# Substitutions in an antibody Fv against NapD

The surface this antibody covers on the chaperone NapD, from Gammaproteobacteria, consists mostly of β-strands, with some adjoining loops and helix. It mixes aliphatic side chains and tyrosines with many acidic residues.

NapD sequence: MPKNEVHISSLIVHCQPEQLQTVTAQISDIDGAEVYGDSPEGKLIVVLETATHGFITDTIDVINNLPHVLNTVMVYHQIEPEEIYTEHTELEPNTGNQQSQVEGEV

Starting Fv: VH: EVQLVQSGAEVKKPGESLKISCKGSGYDSTGVFIAWVRQMPGKGLEWMGMILPGDSIKRYSPSFQGQVTISADKSITTAYLQWSSLKASDTAMYYCARFDLGFGFAVDYWGQGTLVTVSS VL: DIVMTQTPLSSPVTLGQPASISCRSSQSLLGSRGKRRLSWLQQRPGQPPRLLIYKASNRFSGVPDRFSGSGAGTDFTLKISRVEAEDVGVYYCMQNLGGLFTFGGGTKVEIK

Here is the predicted structure of the unmutated complex.
Amino acid sequence: MPKNEVHISSLIVHCQPEQLQTVTAQISDIDGAEVYGDSPEGKLIVVLETATHGFITDTIDVINNLPHVLNTVMVYHQIEPEEIYTEHTELEPNTGNQQSQVEGEV
Amino acid sequence: EVQLVQSGAEVKKPGESLKISCKGSGYDSTGVFIAWVRQMPGKGLEWMGMILPGDSIKRYSPSFQGQVTISADKSITTAYLQWSSLKASDTAMYYCARFDLGFGFAVDYWGQGTLVTVSS
Amino acid sequence: DIVMTQTPLSSPVTLGQPASISCRSSQSLLGSRGKRRLSWLQQRPGQPPRLLIYKASNRFSGVPDRFSGSGAGTDFTLKISRVEAEDVGVYYCMQNLGGLFTFGGGTKVEIK
């Protein structure tokens, strides 16, 4: 039984077009946030992976408060249980990021 | 049923322009990219870039940035791959594939491929 | 860039015997709290690639259960428990951490 959830959200972040690189860098520094593409009109698609549902709202608020960000629209949201993977070795998966997966092997 | 249908094979000369297409159907395109992948004769797979057709949000592989243009027509869920001046080294099979942010970040459905042959 | 290294390059296998393909990434694919960003693809001769395994161990729809994926961090394995004639082809691992895709070099599986 997983103890934690993994929340996966996709956002379109609209920023001032001339600040696209700056906003991309700022978002990329946020733990659990990754930029998957942009447009010359100042749109960014951002994937968030957060430990709990409460952190989604907090992270969106952080992004919305970045300089030059105009708005943020959630495009997709999914909740998955954390999973545990078994390797060929005796060691457990890296616990620094509990990317455990329940599937025919766990 | 999810389908990605690509435009037909092309035979071109160096210096000519070309635009090939990939039309997606049978799914909600929200949050779903169309990716372009090159396979040179006898070689492996190389990611070229991707586009979110509804928003024209895109990402290029560093190796292909400035070498090709990826574009889309959002009204028909179609992505395009374009060269302004083809080289013989562009001879390859080009695949499109669906990259779904909502489904495990998988590249789950692939087009049939477009063979591009560039020779004098 | 994350480099994906596959071994072996070629895997000739007697029909009905197991095959095992290894993929190693140059950095951990478990960096964030999300799911592992590793997939396995199959490309049969003359055909486009098709998805076999996503999130390291999840079989895609319609993929027979003789295919299984395992691994974490930097080391991943695709196993075919009993190779059939239709399994001939080239197998690729692929990662997409951070929205930048890289493929392994491929492993050719062939009978005999």

Every structure and outcome here is a computed prediction, not a laboratory measurement. Numbering is sequential along each chain.

## Heavy-chain K58Y and L101I

Heavy-chain K58 makes a backbone hydrogen bond with NapD D38, while heavy-chain L101 lies against NapD Y36, I45 and V47. Does a variant with tyrosine and isoleucine here outperform the start?

Yes, it is predicted to, and it becomes the current lead. The tyrosine keeps the bond and reaches NapD P40, while the isoleucine meets NapD Y76 in a shifted pose. Either could be responsible.

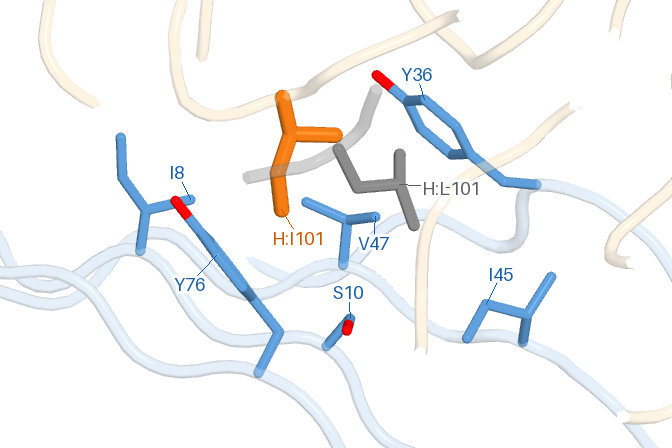
Heavy-chain L101I, old side chain gray and new orange, with NapD Y36, I45, V47 and Y76 in blue. In every panel, a dashed line is a polar contact in that particular model; some don't hold up in repeat predictions, and the text doesn't count them.

## Light-chain N58W

Light-chain N58 has no lasting contact with NapD. Would tryptophan make a better binder?

No, the two are modelled as on par, so the current lead stays. The tryptophan touches and hydrogen-bonds to NapD E83, but a bond to NapD K43 disappears elsewhere, perhaps cancelling the gain.

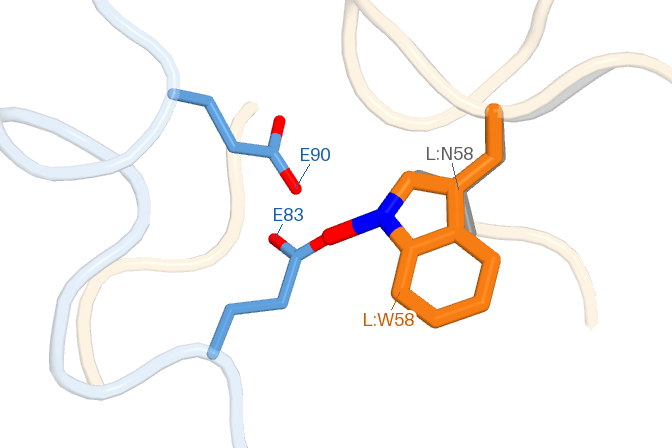
Light-chain N58W with NapD E83 and E90.

## Light-chain R37H

Light-chain R37 forms salt bridges with NapD E34 and E49 and hydrogen-bonds to NapD Y36. Could histidine boost binding?

No, predicted binding falls. The pose moves, and histidine only grazes NapD Y36 and E49. Shorter and mostly neutral, it probably cannot bridge these acids.

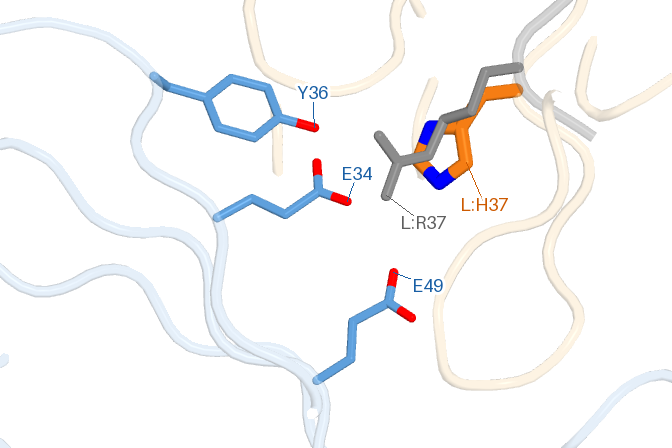
Light-chain R37H with NapD E34, Y36 and E49.

## Heavy-chain I101N

Heavy-chain I101 rests against NapD Y76. Does an asparagine variant outperform the current lead?

No, it is predicted to underperform. Asparagine hydrogen-bonds to NapD S10 and touches NapD V47 and Y76, but the Fv shifts and loses light-chain contacts. An amide may be costly to bury in this largely nonpolar patch.

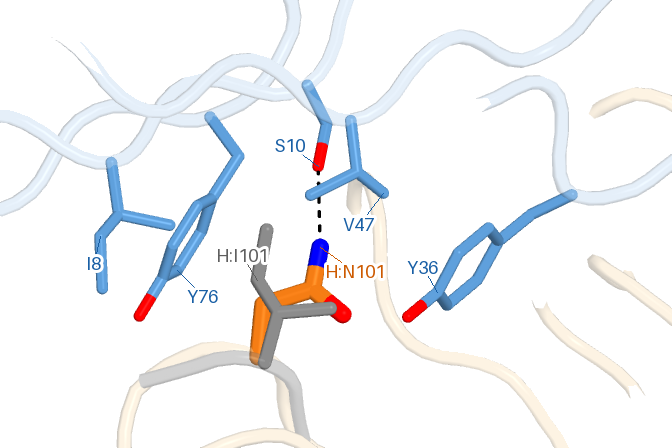
Heavy-chain I101N with NapD S10, V47 and Y76.

## Heavy-chain L52H

Heavy-chain L52 touches NapD I45. Is the histidine version the better binder?

Yes, by prediction, and it is carried forward. Histidine keeps that contact, while heavy-chain F33 gains NapD Y36, heavy-chain F105 gains NapD I8, and light-chain R33 pairs with NapD E82. The benefit may therefore be indirect.

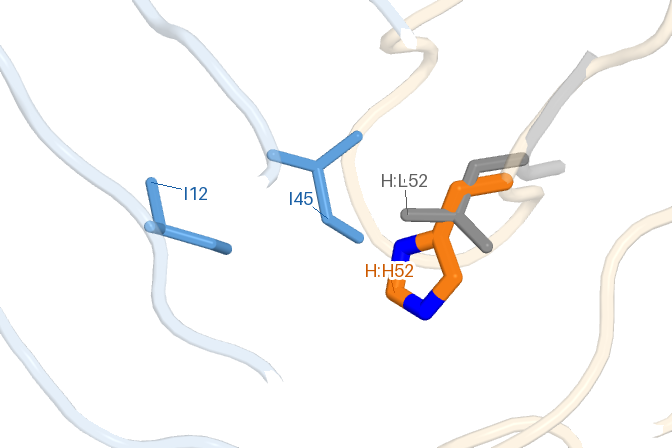
Heavy-chain L52H with NapD I12 and I45.

## Heavy-chain D55I

Heavy-chain D55 sits against NapD I12. Could a hydrophobic isoleucine strengthen binding?

No, computed binding weakens. Isoleucine still meets NapD I12, but the pose changes and heavy-chain I57 loses its own contact there. Aspartate may help shape this loop.

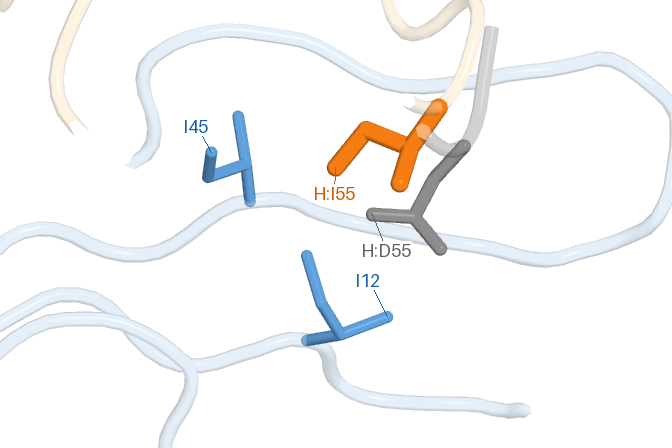
Heavy-chain D55I with NapD I12 and I45.

## Heavy-chain G31Q and Y58N

Heavy-chain G31 skims NapD Y76, and heavy-chain Y58 contacts NapD D38 and P40. Do glutamine and asparagine outperform them?

No, the variant underperforms in the prediction. Glutamine settles against NapD Y76, while asparagine keeps the backbone bond but loses NapD P40. The missing ring against proline may matter, though neither substitution is tested alone.

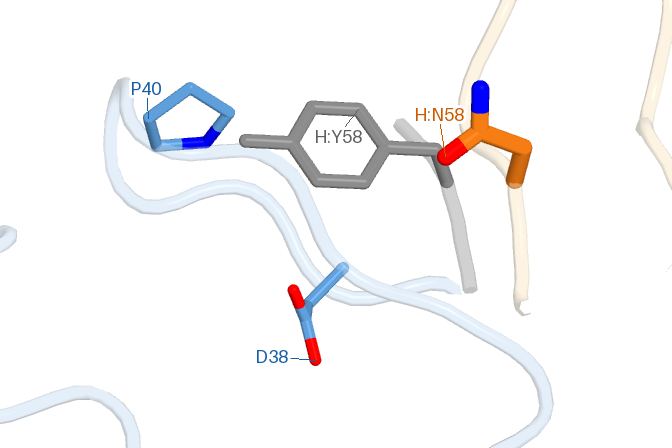
Heavy-chain Y58N with NapD D38 and P40.

## Heavy-chain G31M and I57V

Heavy-chain G31 hardly reaches NapD Y76, whereas heavy-chain I57 nestles among NapD I12, G37, D38, K43 and I45. Would methionine and valine make a better binder?

No, the predicted binder is far poorer. In a shifted pose, methionine meets NapD V75 and Y76, but valine misses NapD I12. Valine may underfill the site, or methionine may displace the Fv.

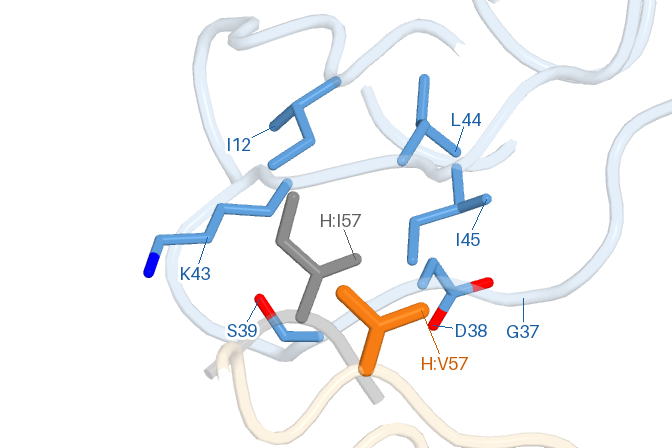
Heavy-chain I57V with NapD I12, G37, D38, K43 and I45.

## Heavy-chain F33Y and light-chain L30T

Heavy-chain F33 lies on NapD Y36 and I45, while light-chain L30 has no regular target partner. Could tyrosine and threonine boost binding?

No, modelled binding drops sharply. The tyrosine keeps NapD I45, but both it and heavy-chain F99 lose NapD Y36. The added hydroxyl may disturb this aromatic cluster, although the threonine, still off the target, could alter its own loop.

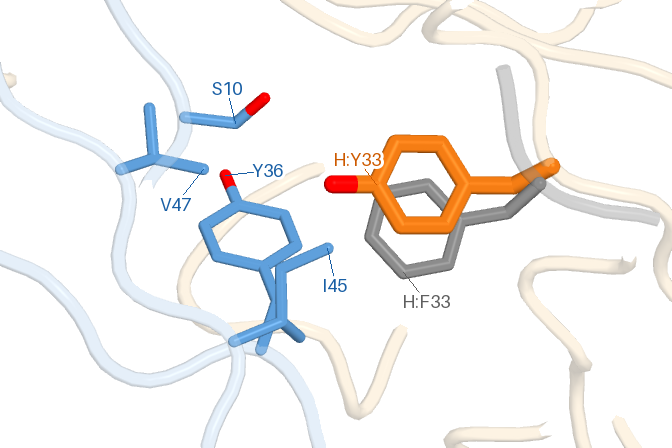
Heavy-chain F33Y with NapD Y36 and I45.

## Heavy-chain R59F

Heavy-chain R59 hydrogen-bonds to the backbone of NapD V35 and leans on NapD Y36. Does phenylalanine outperform it?

No, it is predicted to underperform badly. The ring meets NapD D38 and I45 instead, the pose shifts, and heavy-chain Y58 loses its backbone bond. Arginine's hydrogen bond probably helps align the loop.

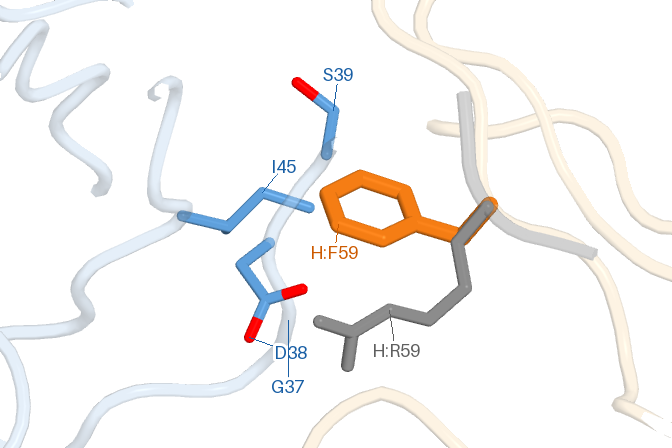
Heavy-chain R59F with NapD D38 and I45.

## Heavy-chain F33Y and I101V

Heavy-chain F33 contacts NapD Y36 and I45, and heavy-chain I101 now touches NapD I8, V47 and Y76. Is a version with tyrosine and valine better?

No, it is computed to be much poorer. The Fv moves, valine loses NapD V47, and tyrosine again loses NapD Y36. The repetition casts suspicion on F33Y without isolating it.

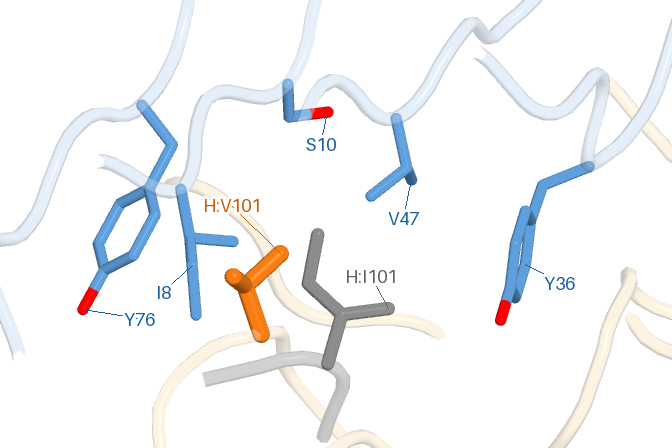
Heavy-chain I101V with NapD I8, V47 and Y76.

## Heavy-chain R59H

Heavy-chain R59 engages NapD V35 and Y36. Could histidine, a ring able to hydrogen-bond, boost binding?

No, predicted binding is far weaker. Histidine touches NapD Y36 and G37 but lacks the bond to NapD V35. As with phenylalanine, arginine's long polar reach seems to be what is missing.

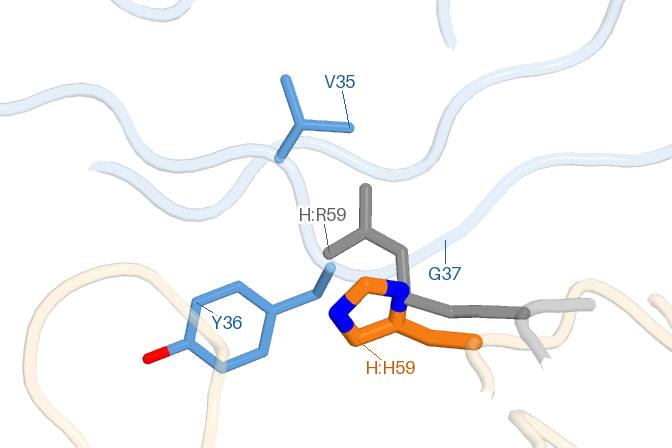
Heavy-chain R59H with NapD V35, Y36 and G37.

## Heavy-chain D100R and I101L

Heavy-chain D100 makes no consistent target contact, while heavy-chain I101 meets NapD I8, V47 and Y76. Does adding arginine and restoring leucine outperform the current lead?

Yes, it is predicted to, and both are kept. Leucine contacts NapD Y36, V47 and Y76, arginine brushes NapD Q78, and the heavy-chain F103 backbone bonds to NapD E80. Positive charge may suit this acidic surface, but leucine's fit could equally contribute.

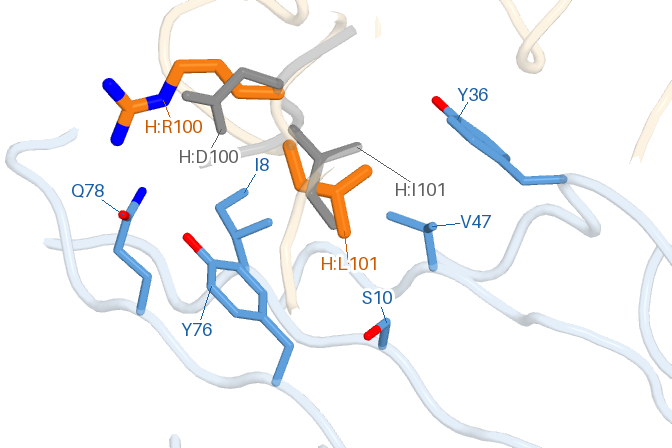
Heavy-chain D100R and I101L with NapD Y36, V47, Y76 and Q78.

## Light-chain G31D

Light-chain G31 has no settled contact with NapD. Would aspartate make a better binder?

Yes, it is modelled as better and becomes the current lead. The aspartate sits near NapD E49, a like charge, so its own contact does not explain the gain. The shifted pose may: light-chain K35 pairs with NapD E49 and the heavy-chain G102 backbone bonds to NapD Y76, although light-chain R37 loses its bridge to NapD E34.

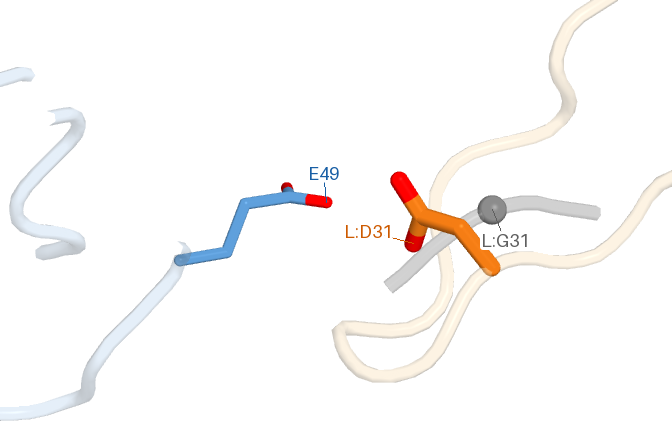
Light-chain G31D with NapD E49.

## Heavy-chain G31A and light-chain S32R

Heavy-chain G31 grazes NapD Y76, and light-chain S32 skims NapD D31, G32 and E49. Could alanine and arginine tighten binding?

No, expected binding falls steeply. Alanine rests on NapD Y76 and arginine bonds to the backbone of NapD S28 and I30. These contacts may pull the Fv out of position, since heavy-chain L101 and G102 lose NapD Y76. The blame cannot be divided.

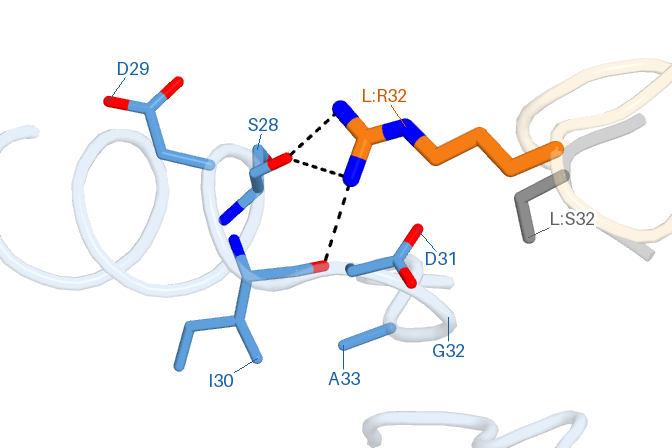
Light-chain S32R with NapD S28, I30, D31 and G32.

## Heavy-chain I57R and R59K

Heavy-chain I57 fills the site by NapD I12 and I45, and heavy-chain R59 bonds to NapD V35. Do arginine and lysine outperform them?

No, the variant is predicted to fall far behind. Its placement is too uncertain to read contacts from. Burying a charge in the isoleucine's site is one plausible cause, and lysine's shorter reach another.

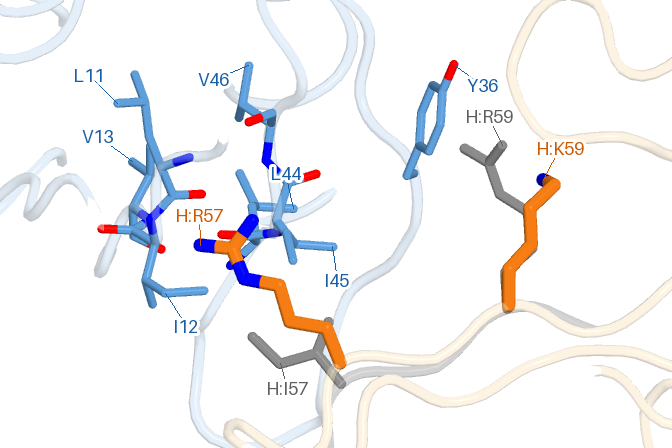
Heavy-chain I57R and R59K overlaid on the current lead's pose, with NapD I12, Y36 and I45.

## Heavy-chain F105E

Heavy-chain F105 covers NapD I8, V47 and E49. Is the glutamate version a better binder?

No, it is computed to be far poorer. The pose changes, with glutamate close to NapD E34 and E49. Charge repulsion probably compounds the loss of nonpolar packing.

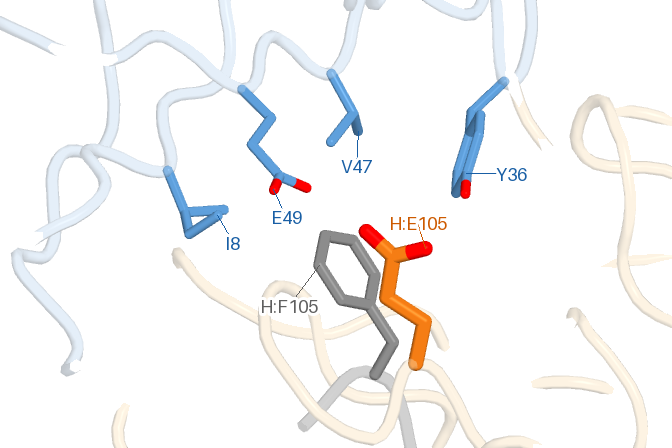
Heavy-chain F105E with NapD I8, Y36, V47 and E49.

## What NapD asks of a binder

The best design carries heavy-chain L52H, K58Y and D100R with light-chain G31D, and is predicted to bind far better than the start.

Its sequence: VH: EVQLVQSGAEVKKPGESLKISCKGSGYDSTGVFIAWVRQMPGKGLEWMGMIHPGDSIYRYSPSFQGQVTISADKSITTAYLQWSSLKASDTAMYYCARFRLGFGFAVDYWGQGTLVTVSS VL: DIVMTQTPLSSPVTLGQPASISCRSSQSLLDSRGKRRLSWLQQRPGQPPRLLIYKASNRFSGVPDRFSGSGAGTDFTLKISRVEAEDVGVYYCMQNLGGLFTFGGGTKVEIK

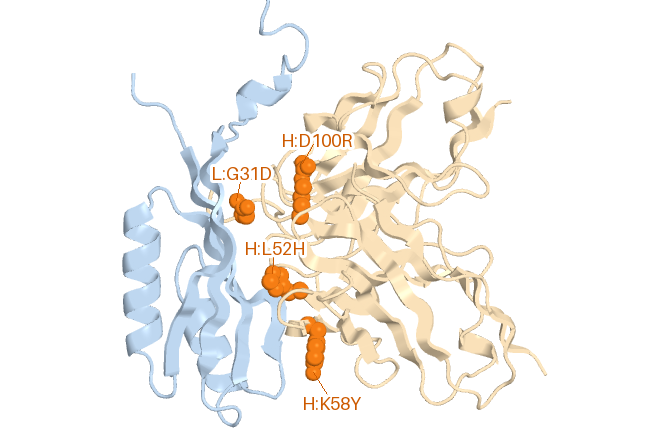
The final complex, with NapD pale blue, the Fv pale orange and side chains that differ from the start as orange spheres.

The predictions favor nonpolar cover for NapD I8, I12, Y36, I45 and V47, supplied by heavy-chain F33, I57, F99 and F105, with leucine or isoleucine at heavy-chain 101. Nearby, they favor histidine at heavy-chain 52, arginine at 59 to reach NapD's backbone, and possibly tyrosine at 58.

Toward NapD's glutamates, they favor long, positive side chains, most clearly light-chain R37. Charge alone is an incomplete guide, however, since aspartate is preferred to glycine at light-chain 31 and to isoleucine at heavy-chain 55.

They disfavor asparagine at heavy-chain 101, glutamate at 105 and rings at 59. Variants that enlarge heavy-chain G31, add a hydroxyl to F33 or replace I57 also rank lower, though always alongside another substitution. Throughout, a new contact is best weighed against what the rest of the modelled interface gives up.